Client: The target is a stage 0 sporulation protein A homolog from Eubacteriales, possibly a single domain: MGQMVIIIDDNEDIANITCELLNTMGYNATSALSGEEGIAKAKAQKPGVILCDIGMPGMNGYDVAKYIRQDDELKDVYLIAISGYSGPRDIKLSIEAGFDKHLIKPLNLDTLKMILDGIFVSP

The starting nanobody, numbered sequentially along its chain, is: QVQLVESGGGLVQAEGSLRLSCLVSGDDFSLYTAGWYRQAPGKQREFVARIPGSGSTVYADSVRGRFTISKDNSKKTLYLQMGSLQPEDTAVYYCRLDAEIDYWGQGTQVTVSS

Computed backbone of the complex, before any changes:
């Protein structure tokens, strides 16, 4: 019953742990281990939020964001970039690719919950 | 410290128009997604509109075509132009800045009379 979130990260441990923690928090989270898999799941599930790691081989997070923004059914999804870097230039690159927000690794779970509650407008 | 101050609310007749403003203090306003939310009496707060740093606006279905979100980075001000207002639009309207943590304004009341 929770709000739907997709986690895209090629690191299986990180993707699984993040997904499990979000589900414990009451969200409906699923994971994808590649940009391609993430896009396929987004098309099937129509999530409210996608958390996407930037540094993935092949189709990286910037490529994912550009694709999502060009898809008529997905272009309004809230996109969160996850990166090892959070300087102003890194944030600018994420925003230019189409992300709504940029977070630094490792993710602070209390902060992530507050962000997602705000996006889904939970009381 | 980031502070958000809404203004422009008030009483307006149905089919009327109002423009809300939100002045944002603090750095990096241009980089962050900014948006409007509203809460009617007895209801949960709901999304109205957002404008990310890229400028690609997103609207809730209930306001699409009637409301326009915009921002002026030089004035650090977020706007919501509301047209064709209906009694169902009556709510406290909040601005939000989606920075590293989310910042909320205190809210401004909009009341639409029939």

How does it sit?

Consultant: Every structure and outcome here is computed, not measured. The binder's CDR1 lies against the target's K92, I95 and D100, and CDR2 against D76, Y78 and D100. CDR3 hydrogen-bonds to target Y78, K101 and G118. The framework forms a salt bridge with target D76 and rests on V121 and P123.

Client: What does D98P/D102F in CDR3 do?

Consultant: It is predicted to be severely damaging. In the starting design, D98 hydrogen-bonds to target Y78 and D102 forms a salt bridge with target K101. Neither new side chain can do those jobs, and no reliable binding arrangement emerges.

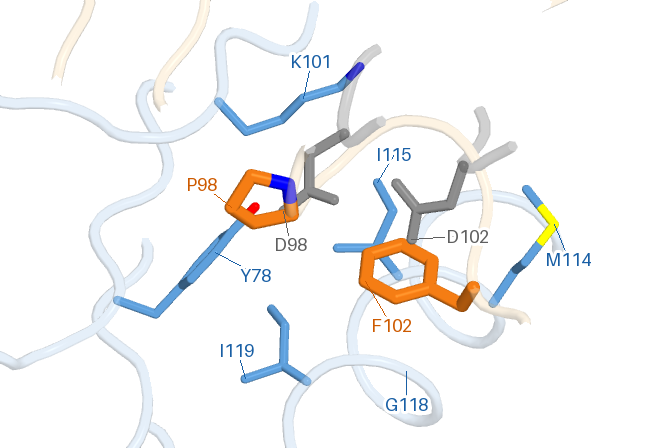
D98P/D102F near target Y78 and K101, with old side chains gray, new ones orange and target residues blue. Only one of the repeated predictions is pictured each time, with dashes for its possible hydrogen bonds; the discussion ignores those that don't recur across predictions.

Client: And A34V/P52I, in CDR1 and CDR2?

Consultant: This pair is predicted to be advantageous and gives the working design. Proline only grazes target D100, whereas isoleucine rests against both D100 and R69, plausibly filling spare room. Position 34 has no consistent target contact either way, though its contribution cannot be excluded.

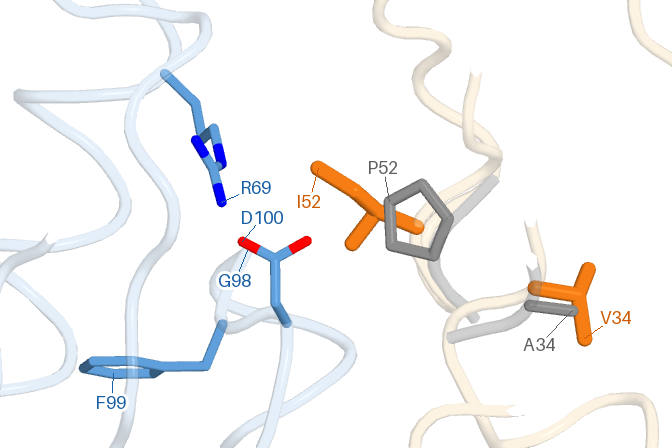
P52I/A34V with target R69 and D100.

Client: What about I52W/G53Q in CDR2?

Consultant: The prediction is heavily damaging, with no convincing placement. I52 fits against target R69 and D100, and G53 skims target I95. Enlarging both may crowd the loop.

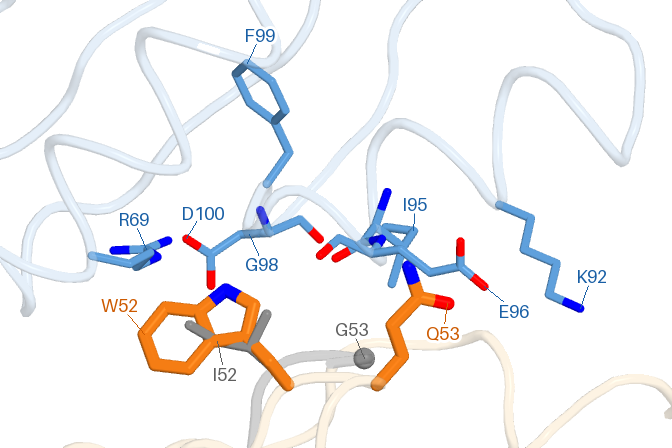
I52W/G53Q laid onto the working design's pose, near target R69, I95 and D100.

Client: How does T33N/G53D fare?

Consultant: It is predicted to be very damaging, leaving the docking uncertain. T33, in CDR1, hydrogen-bonds to the backbone of target D100, and asparagine may not match its geometry. Aspartate at 53 could also bring negative charge near target E96.

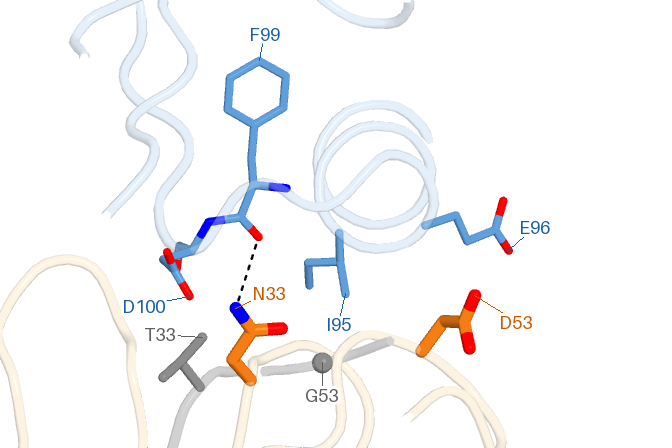
T33N/G53D with target I95, E96 and D100.

Client: Next is T33I/R50G/S54T.

Consultant: That is predicted to be severely damaging, with no dependable pose. In CDR2, R50 forms a salt bridge with target D100, hydrogen-bonds to the D76 and V77 backbones and leans on Y78, despite the like charge of nearby target R69. Glycine offers none of this, and isoleucine lacks T33's hydroxyl. S54 only brushes target I95 and E96.

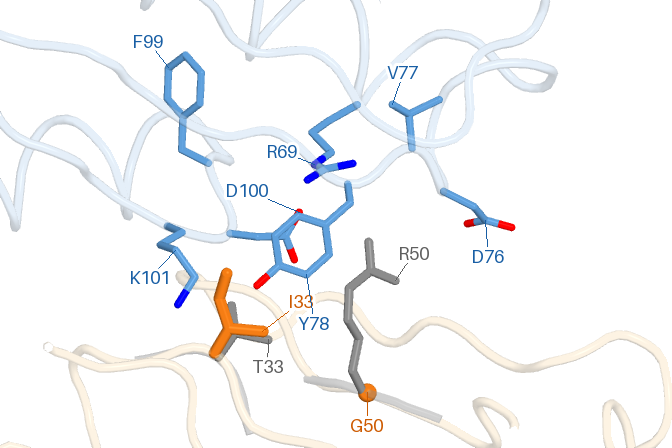
R50G/T33I laid onto the working design's pose, near target D76, Y78 and D100.

Client: And L31D/T33Y/R50H?

Consultant: Strongly damaging is the prediction, and the complex is poorly defined. CDR1's L31 lightly touches target K92 and I95, and aspartate seems a poor partner for I95. Tyrosine is far bulkier than T33, while histidine is shorter than R50 and usually neutral, so both contacts with target D100 are at risk.

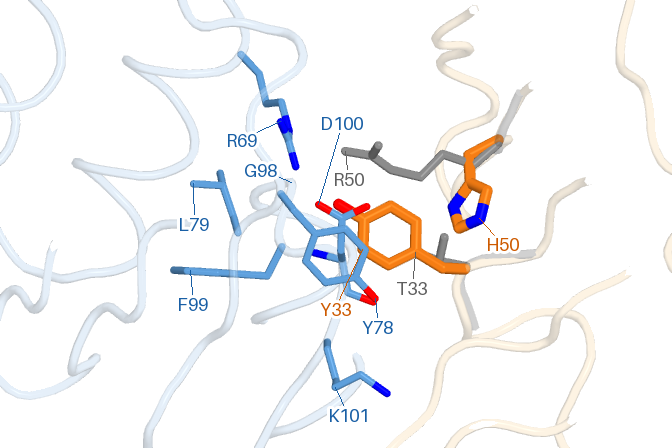
T33Y/R50H laid onto the working design's pose, near target Y78 and D100.

Client: What comes of G53R/D98F?

Consultant: The pair is predicted to be highly damaging, and the binder finds no clear position. Arginine adds bulk where G53 just meets target I95, and phenylalanine cannot make D98's hydrogen bond to target Y78. Either could be responsible.

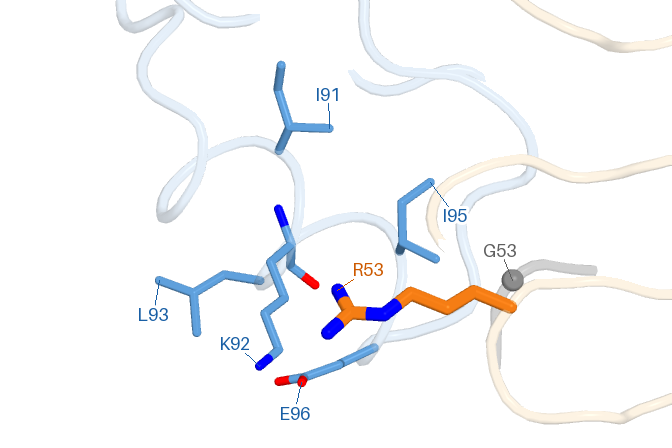
G53R laid onto the working design's pose, near target K92, I95 and E96.

Client: How about R50W/A99G/I101T?

Consultant: It is predicted to be severely damaging, without a trustworthy pose. Tryptophan cannot replace R50's salt bridge to target D100. In CDR3, A99 bonds through its backbone to target K101, which binder I101 only grazes. Glycine could keep that bond but may loosen the loop.

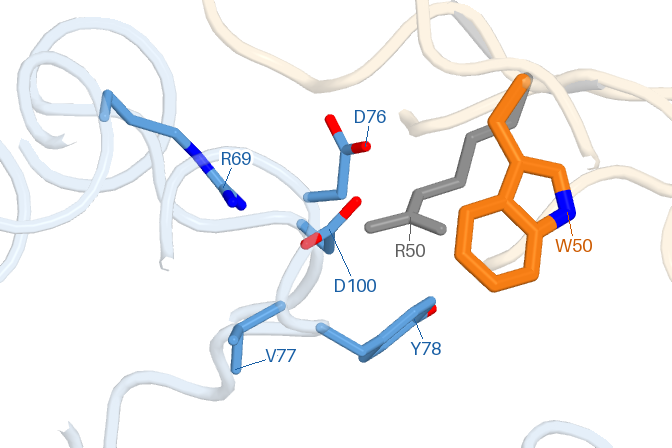
R50W laid onto the working design's pose, near target D76, Y78 and D100.

Client: And R50Y/I52H/V58H, all in CDR2?

Consultant: These swaps are predicted to be very damaging, and docking is again unresolved. Rings replace R50's charged tip, I52 against target R69 and D100, and V58 against target D76. Every R50 replacement so far fares badly, suggesting arginine matters, although none comes alone.

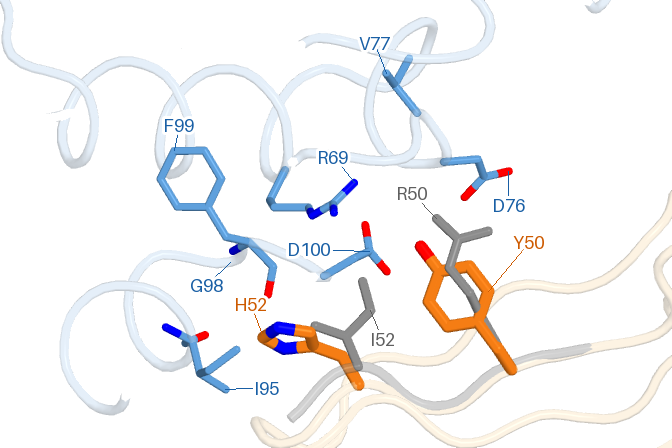
R50Y/I52H laid onto the working design's pose, near target R69, D76 and D100.

Client: What does L31F/S54N/V58Y do?

Consultant: This step is predicted to be damaging, though more moderately. F31 and N54 press on target I95, where their predecessors barely reach. Y58 keeps V58's contact with target D76, adds K75 and hydrogen-bonds to R69, while binder R45 meets target V121. However, I52 loses target R69, perhaps because tyrosine competes for it. The added contacts do not explain the decline.

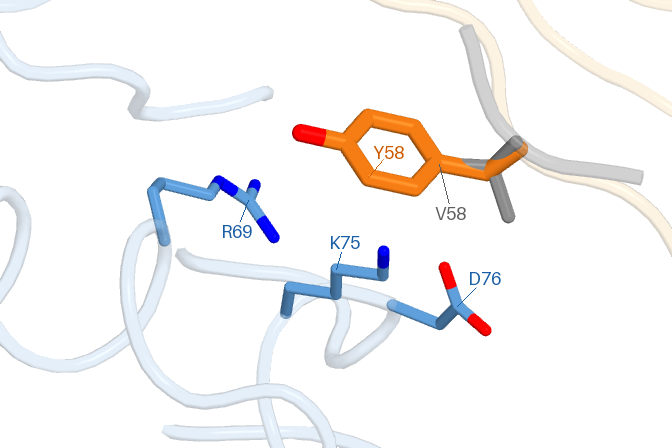
V58Y with target R69, K75 and D76.

Client: Next is I52L/S56I in CDR2.

Consultant: It is predicted to be advantageous and becomes the working design. L52 keeps target D100 but gives up R69, which I56 now contacts where serine had no regular partner. Sharing this surface between two nonpolar side chains may fit better, since arginine's long stem offers room for packing.

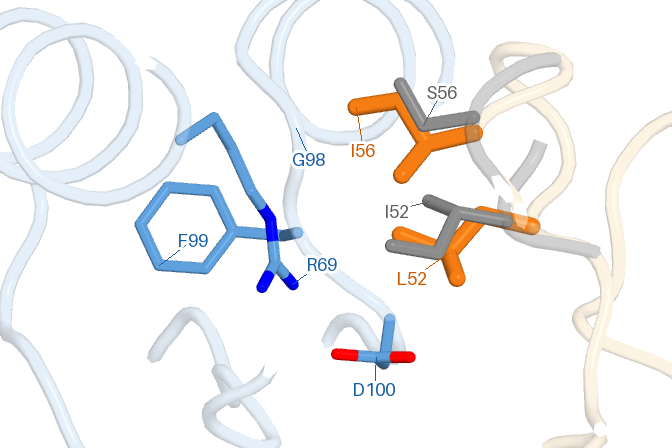
I52L/S56I with target R69 and D100.

Client: And G53I/V58P?

Consultant: The predicted effect is severely damaging, with no credible placement. Proline may distort the backbone where V58 rests on target D76. G53, beside target I95, has now been replaced four ways with poor results, always alongside other swaps. The loop may need glycine's small size or flexibility.

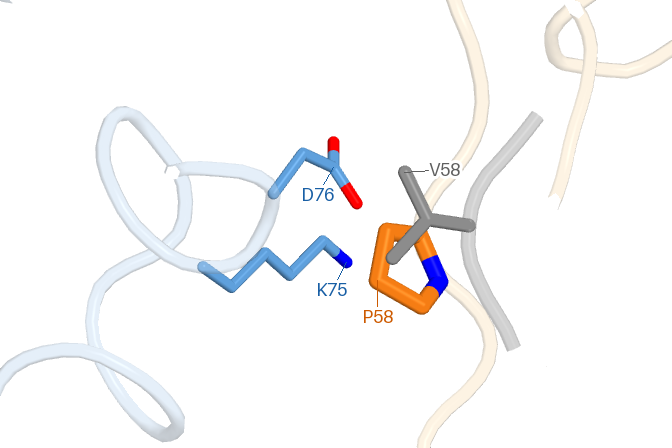
V58P with target K75 and D76.

Client: What about D98E/D102N?

Consultant: It is predicted to be strongly damaging. E98 retains the hydrogen bond to target Y78, packs against it and adds a backbone bond to target K101. But N102 offers K101 only a hydrogen bond in place of the salt bridge, and R50 loses its bond to target V77. The missing charge may matter, or the longer glutamate may shift the fit.

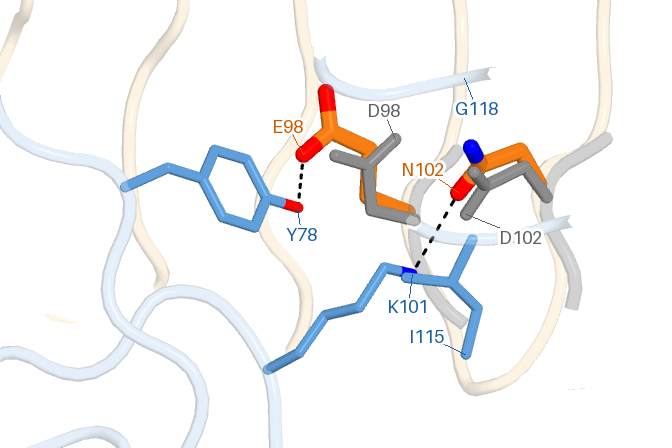
D98E/D102N with target Y78 and K101.

Client: How does R96E/D102P fare?

Consultant: This CDR3 pair is predicted to be heavily damaging, and no reliable complex forms. R96 hydrogen-bonds to the backbone of target G118, which glutamate's side chain cannot do as a donor. Proline also removes D102's charge opposite target K101.

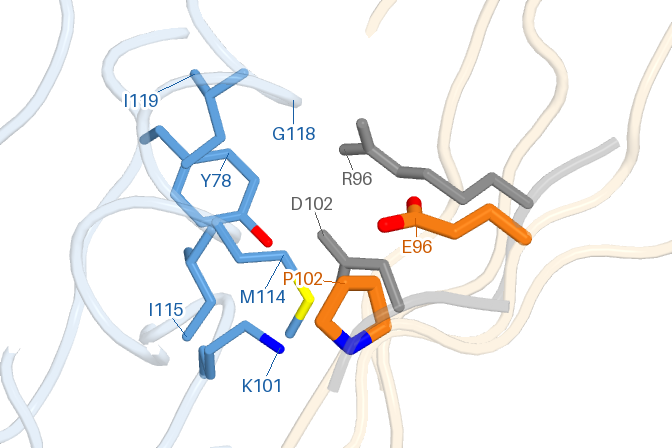
R96E/D102P with target K101 and G118.

Client: And T33Q/R50H?

Consultant: Very damaging, by prediction, with the pose left in doubt. Glutamine can hydrogen-bond but may be too long for T33's place by the target D100 backbone. Histidine probably cannot span target D76, V77 and D100 as R50 does.

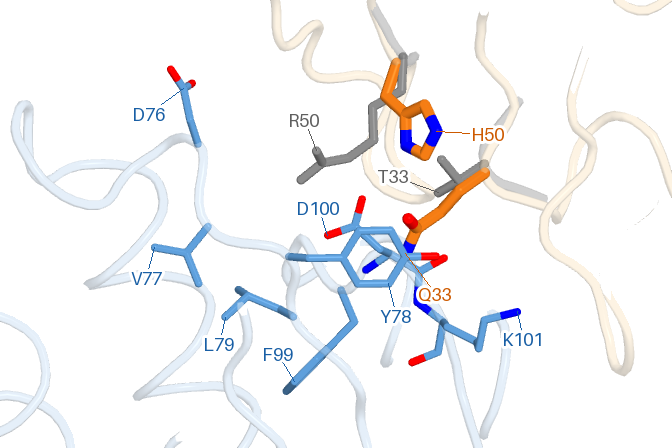
T33Q/R50H laid onto the working design's pose, near target D76, V77 and D100.

Client: What does S54T/I56M/E100A do?

Consultant: The combination is predicted to be advantageous and is carried forward. T54 settles against target E96, where serine only brushed I95, and M56 keeps the contact with target R69. In CDR3, both E100 and its replacement alanine merely skim the area around target K101, L103 and I115, so shedding a charge beside nonpolar residues may help. Binder L31 now packs against target K92, and T33's bond moves from the backbone of target D100 to its side chain. No swap can be credited alone.

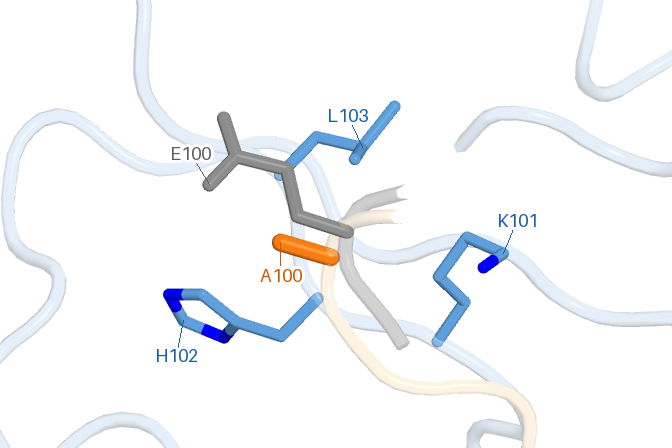
E100A with target K101, H102 and L103.

Client: Which design comes out best, and what does this target want?

Consultant: That last one, carrying A34V/P52L/S54T/S56M/E100A relative to the start: QVQLVESGGGLVQAEGSLRLSCLVSGDDFSLYTVGWYRQAPGKQREFVARILGTGMTVYADSVRGRFTISKDNSKKTLYLQMGSLQPEDTAVYYCRLDAAIDYWGQGTQVTVSS

Its predicted interface is confident and far better than the starting one.

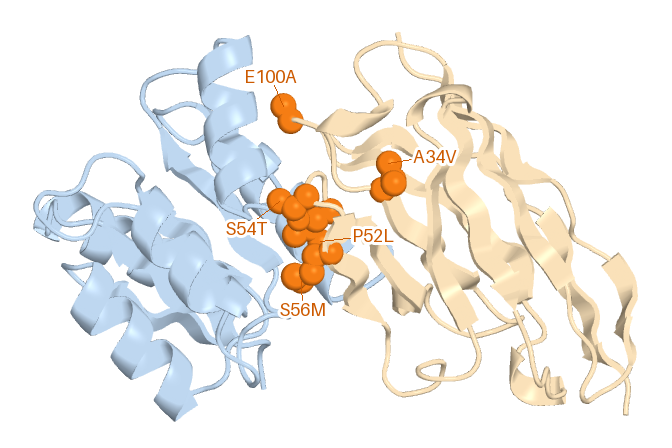
The final complex, target pale blue and binder pale orange, with side chains that differ from the start as orange spheres.

Consultant: The predictions favor keeping the polar core: binder R50 reaching target D76, V77, Y78 and D100, a small hydroxyl at 33 for target D100, and aspartates at 98 and 102 for target Y78 and K101. Binder R64's salt bridge to target D76, R96's bond to G118 and A99's backbone bond to K101 also persist.

Around that core, they favor aliphatic or flexible nonpolar side chains on the binder: leucine at 31 by target K92 and I95, leucine at 52 by D100, methionine at 56 by R69 and valine at 58 by D76. Threonine at 54 and alanine at 100 accompany a gain.

They disfavor replacing binder G53, placing rings at 50, 52 or 58, and removing the charges at 50 or 102. Because the swaps come in groups, each of these preferences remains an inference.